The target was the putative Se/S carrier protein-like domain-containing protein from Lactobacillaceae.

Target sequence: MHAEYGLVVFDSTHEAIKTETLAKNNHFHARLIGTPGKIVAGCGLSLRFEMDDTNQLKKLLDNNNVSYKGFYHALRDGIKSSYTVIK

Starting minibinder: SAAEERRRAEIKLLTGWLKKRIKEAKSPKEVREALETFREAAGLPLKYTAKQVKELFKQKAGGGLLDDMIEAAQ

Structure prediction before any mutation:
Amino acid sequence: MHAEYGLVVFDSTHEAIKTETLAKNNHFHARLIGTPGKIVAGCGLSLRFEMDDTNQLKKLLDNNNVSYKGFYHALRDGIKSSYTVIK
Amino acid sequence: SAAEERRRAEIKLLTGWLKKRIKEAKSPKEVREALETFREAAGLPLKYTAKQVKELFKQKAGGGLLDDMIEAAQ
Repeated sequence: MHAEYGLVVFDSTHEAIKTETLAKNNHFHARLIGTPGKIVAGCGLSLRFEMDDTNQLKKLLDNNNVSYKGFYHALRDGIKSSYTVIK
Repeated sequence: SAAEERRRAEIKLLTGWLKKRIKEAKSPKEVREALETFREAAGLPLKYTAKQVKELFKQKAGGGLLDDMIEAAQ
């Protein structure tokens, strides 16, 4: 089984929670998940979103001055997961 | 200590988020998903049964069960 998705990683729990609300209010298919252990983050919550929405979501967050640590491309291949920073 | 205070504040924020998600949940499955996310994010050994998940769903986290569960995990 293969899955591909995006993650926004945050510096704080407050920012993660605020960002989920913002994304949902702007009709993104996004939800908080526990931050994967392979990713160094400021808090234990990350926002999962659809990869096709990357540019639109980044614009939304930047326009709203959201403080995030980074965007990641997540790839799940069976029980293996990999994460690559999106520049 | 300052570290303990920061952890208590973070658990408080996560608990508020969890209560809201349980209140908004449309099924016991969504309650279970929120509990799993909370457990991973908080780093707590949270334990629950299917019966407790259904009770949380029915009460929309308003009956004190959730607070008891979180207290027990700390």

All structures and outcomes below came from computational predictions, not from measurements.

## Variant 1: L13→Q

Binder L13, in helix 1, only grazed target T13, H14 and I17. Glutamine here ranked worse than the starting design. It lay against target H14 and hydrogen-bonded to it, but that bond may not have repaid the cost of removing water from a polar side chain.

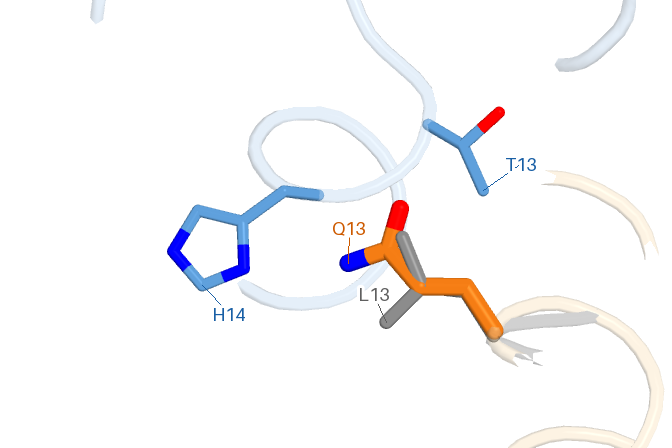
L13→Q beside target T13 and H14, with the old side chain gray, the new one orange and target residues blue. In every panel, a dashed line is a polar contact in that particular model; the text follows the consensus of the predictions, so the two can differ.

## Variant 2: R21→F

Binder R21, in helix 1, formed a salt bridge with target E20 while sitting near the like charge of target K24. Phenylalanine left computed binding essentially unchanged and was not kept. The ring scarcely reached either residue, so losing an attraction and a repulsion together may have evened out.

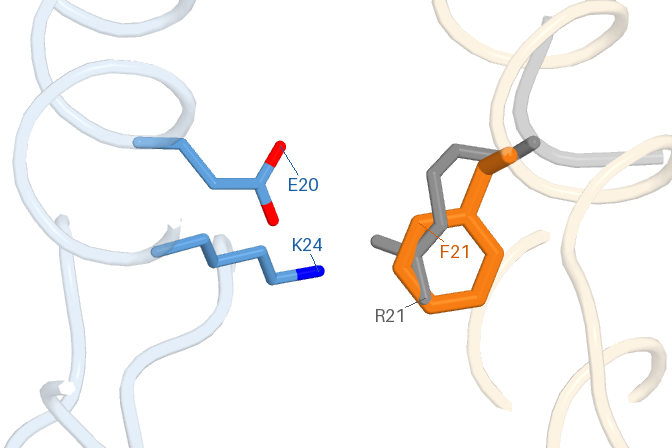
R21→F with target E20 and K24.

## Variant 3: T37→L

Binder T37, in helix 2, rested on I33 in a target strand. Leucine brought a large predicted loss. The binder could no longer be placed reliably, possibly because the longer side chain did not fit against the strand.

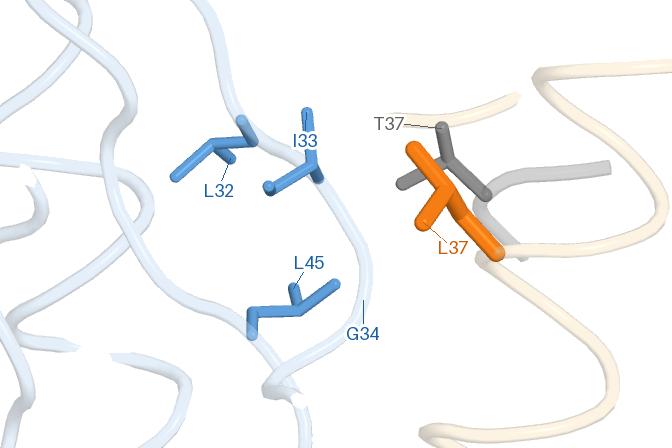
T37→L with target L32, I33, G34 and L45.

## Variant 4: L14→T + A41→L

Binder L14, in helix 1, touched target T13 and L45, and binder A41 met the same L45 from helix 2. With both mutated, computed binding went down sharply, and no dependable binding mode emerged. Threonine may have removed hydrophobic contact, or leucine may have crowded the site; their effects could not be separated.

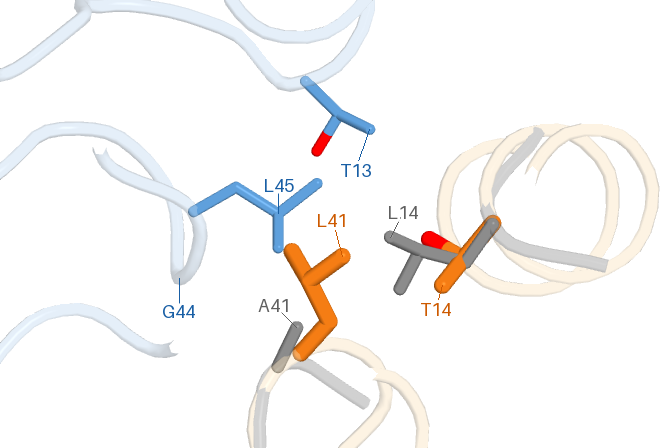
L14→T + A41→L laid onto the earlier design's pose, with target T13, G44 and L45.

## Variant 5: W17→I

Binder W17, in helix 1, lay against target I17 and L32 and hydrogen-bonded to target E20. Predicted affinity fell steeply with isoleucine, and the binder's placement became uncertain. Although hydrophobic, isoleucine lacks both the broad ring and its hydrogen-bond donor, which probably mattered here.

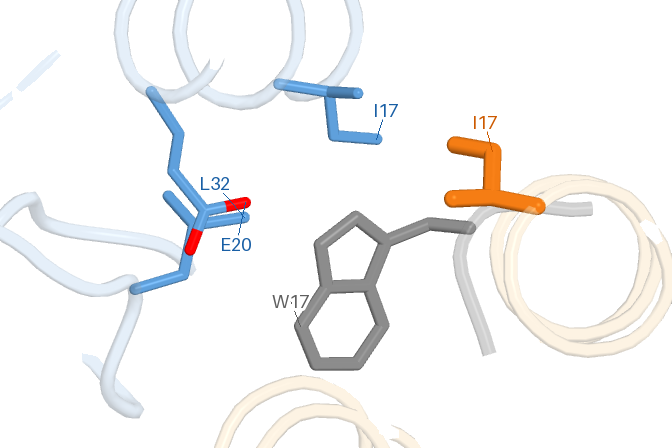
W17→I with target I17, E20 and L32.

## Variant 6: R21→D

Aspartate replaced the binder arginine that paired with target E20 near K24. This variant ranked far worse and gave no trustworthy pose. Since phenylalanine had been tolerated, the missing salt bridge was an unlikely sole cause. Repulsion from target E20, or aspartate's poor fit in helices, seemed more plausible.

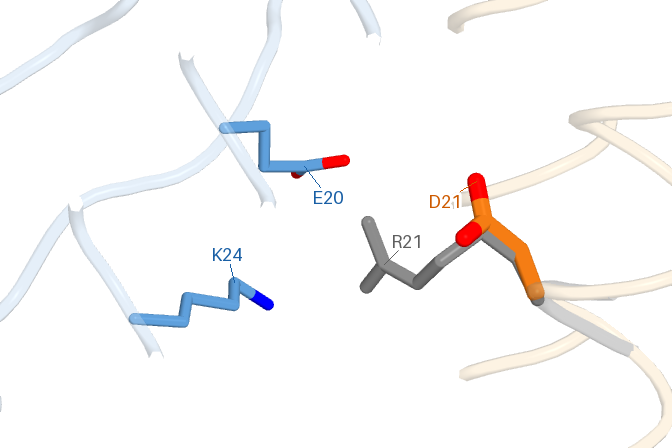
R21→D laid onto the earlier design's pose, with target E20 and K24.

## Variant 7: G63→K + E71→K

Neither binder G63, in a loop, nor E71, in helix 4, had a lasting contact with the target. The pair gave a predicted gain and became the best design so far. The lysines made no stable target contact either, but binder L13 now rested on target I17, and binder E33 gained packing and a salt bridge with target R31. An indirect effect through charge or fold was possible, and neither mutation could be credited alone.

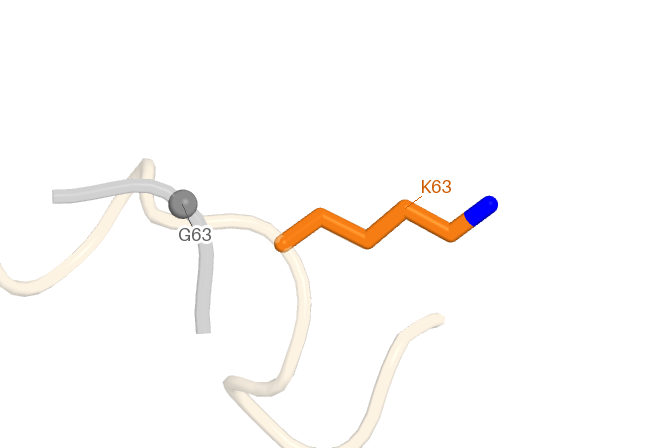
G63→K, with no target residue near enough to draw.

## Variant 8: Q59→N

Binder Q59, in helix 3, had no consistent partner on the target. Shortening it to asparagine was predicted to boost binding, and the mutation was carried forward with both lysines. N59 also stayed out of the interface. Binder E40 gained contact with target G34 while binder L13 lost target I17, a trade that did not clearly explain the gain.

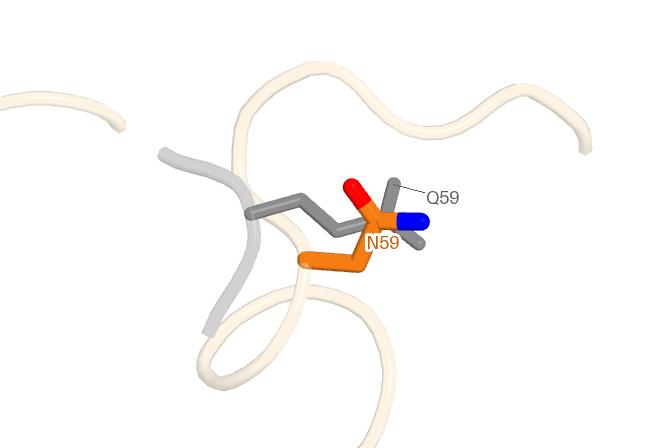
Q59→N, with no target residue near enough to draw.

## Variant 9: L14→K + E33→Y

Binder L14 sat against target T13 and L45, while binder E33, in helix 2, formed the salt bridge with target R31. The double mutation ranked worse than the best design so far. K14 kept leucine's contacts and hydrogen-bonded to the backbone of target C43; Y33 touched target R31 without a charge pair. Binder E10 and L13 lost packing against target T13 and H14, respectively, and binder T37 lost a hydrogen bond to the target L32 backbone. These losses probably outweighed the new bond.

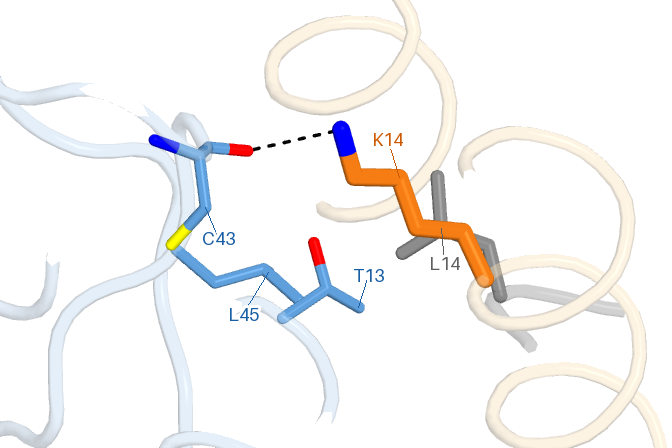
L14→K with target T13, C43 and L45.

## Variant 10: W17→I + R21→L

Binder W17 and R21 both bonded to target E20, with W17 also covering target I17 and L32 and R21 leaning on target K24. Replacing both caused a large predicted loss and left the complex poorly defined. Neither new side chain could hydrogen-bond to E20, though the earlier W17→I result suggested that losing tryptophan was enough.

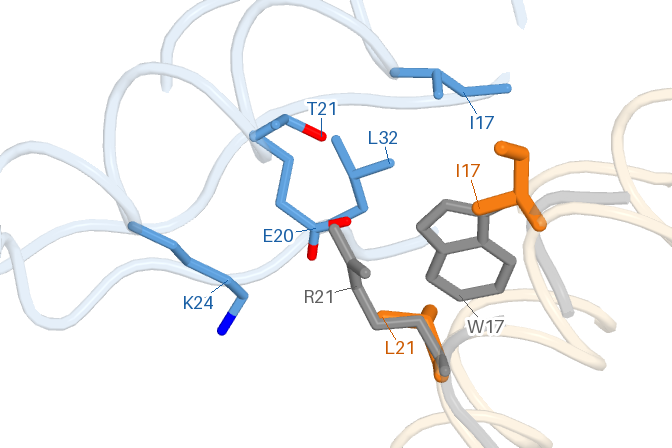
W17→I + R21→L laid onto the earlier design's pose, with target I17, E20, T21, K24 and L32.

## Variant 11: E10→S + T37→F

Binder E10, in helix 1, touched and hydrogen-bonded to target T13. Binder T37 nestled against target L32 and I33, bonding to the L32 backbone. Computed binding went far down, with no convincing docked arrangement. As with leucine, bulk at position 37 was a likely cause, though serine may have contributed.

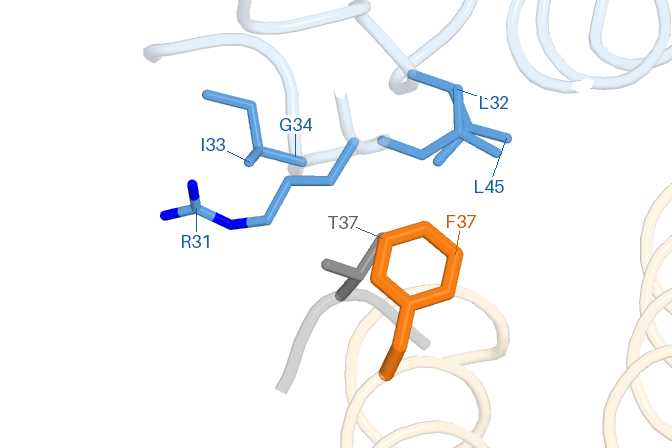
T37→F with target R31, L32, I33, G34 and L45.

## Variant 12: W17→Y

Tyrosine replaced the binder tryptophan that spanned target I17, L32 and E20. Predicted affinity fell, though less than it had with isoleucine. Y17 touched the same residues and kept a hydrogen bond to E20, while binder E10 lost its packing against target T13. A smaller aromatic donor appeared to be only a partial substitute.

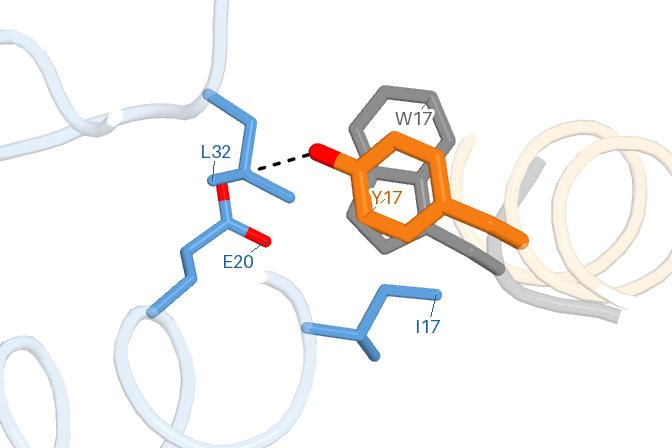
W17→Y with target I17, E20 and L32.

## Variant 13: E10→L

Binder E10, which touched and hydrogen-bonded to target T13, became leucine. Predicted affinity rose, making this the best design so far. L10 still lay against T13, without the bond; binder L13 regained target I17, and binder L14 lost target T13. A nonpolar side chain may have been cheaper to bury beside threonine than a charged one.

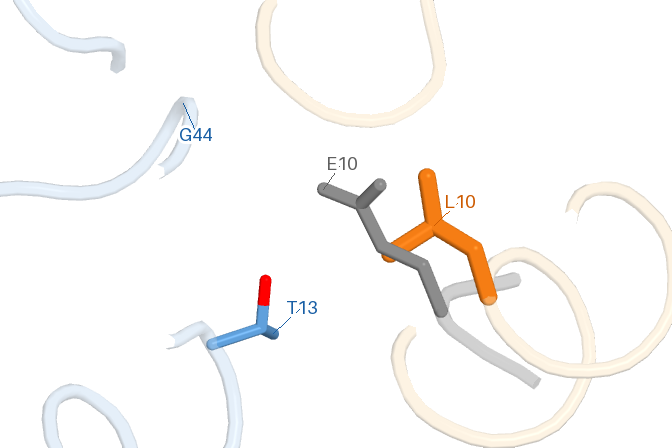
E10→L with target T13 and G44.

## Variant 14: E33→Y

Binder E33, the salt-bridge partner of target R31, was this time mutated alone. Tyrosine was predicted to diminish binding greatly. It contacted target R31 and L32 and hydrogen-bonded to target E20 and the L32 backbone, but the binder shifted. Binder L14 traded target L45 for I17, binder L13 left target T13, and binder T37 lost its backbone bond. The new contacts apparently could not replace the salt bridge and the original seating.

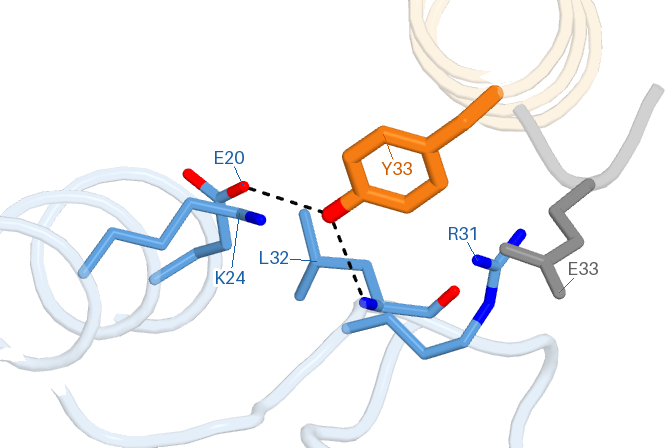
E33→Y with target E20, K24, R31 and L32.

## Variant 15: L13→M + T37→V

Binder L13 lay across target T13, H14 and I17, while binder T37 touched target L32 and I33 and bonded to the L32 backbone. The variant ranked far worse. Both new residues kept the packing, but valine had no hydroxyl for the hydrogen bond. Binder E33 also lost target R31, and binder L14 moved from target L45 to T13. The hydroxyl may have held helix 2 in register, although methionine's role was not isolated.

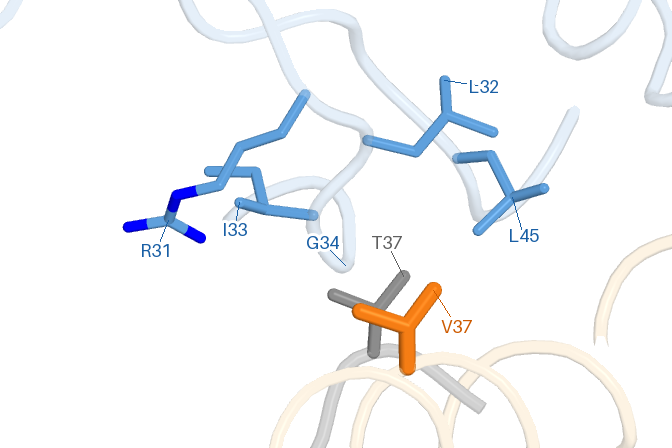
T37→V with target R31, L32, I33, G34 and L45.

## Variant 16: L14→F + T37→V

Binder L14 contacted target L45, and binder T37 was bonded to the target strand at L32. Mutating both produced a large predicted loss, with no reliable placement of the binder. The missing hydroxyl was again a suspect, and phenylalanine may have added crowding near target L45.

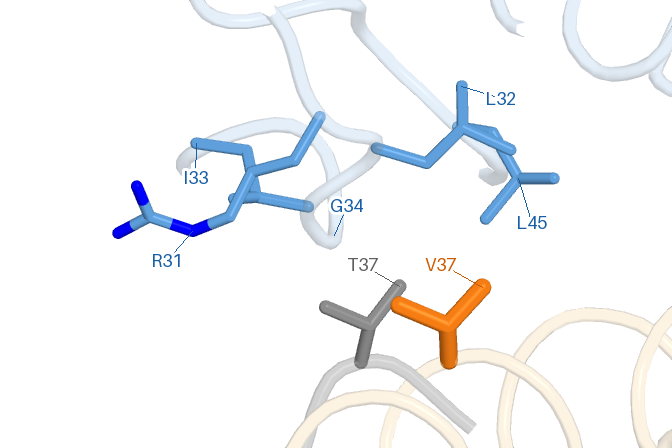
T37→V beside target R31, L32, I33, G34 and L45.

## The final design and what the predictions favored

Variant 13 was the overall best. It carried E10→L + Q59→N + G63→K + E71→K and ranked far better than the start, with a confidently predicted interface.

Final sequence: SAAEERRRALIKLLTGWLKKRIKEAKSPKEVREALETFREAAGLPLKYTAKQVKELFKNKAGKGLLDDMIKAAQ

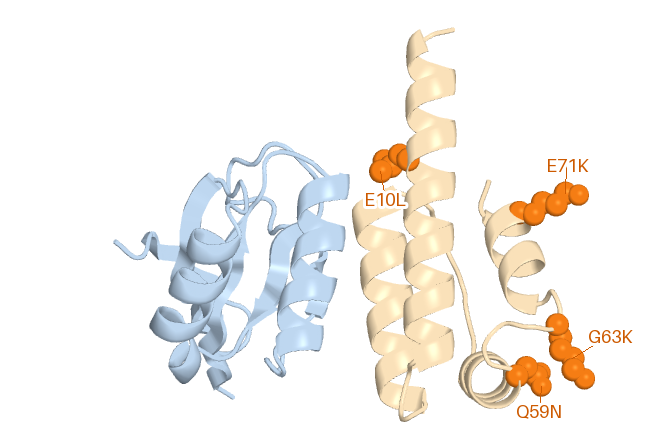
The final complex, with the target pale blue, the binder pale orange and side chains that differ from the start as orange spheres.

On binder helix 1, the predictions favored leucines at 10, 13 and 14, together covering target T13, H14, I17 and L45. They preferred tryptophan at 17, where it both covered target I17 and L32 and bonded to E20. Binder position 21 accepted arginine or phenylalanine.

On helix 2, they favored glutamate at 33, paired with target R31, and a small, hydroxyl-bearing threonine at 37, bonded to the target L32 backbone. Binder E40 bonded to the target G34 backbone and binder A41 met target L45, but neither was varied alone. Asparagine at 59 and the lysine pair at 63 and 71 seemed to help indirectly.

The predictions argued against smaller side chains at binder position 17, aspartate at 21, glutamine at 13, tyrosine at 33, and bulky or purely nonpolar residues at 37. An added hydrogen bond was no guarantee of a predicted gain, especially when existing contacts gave way.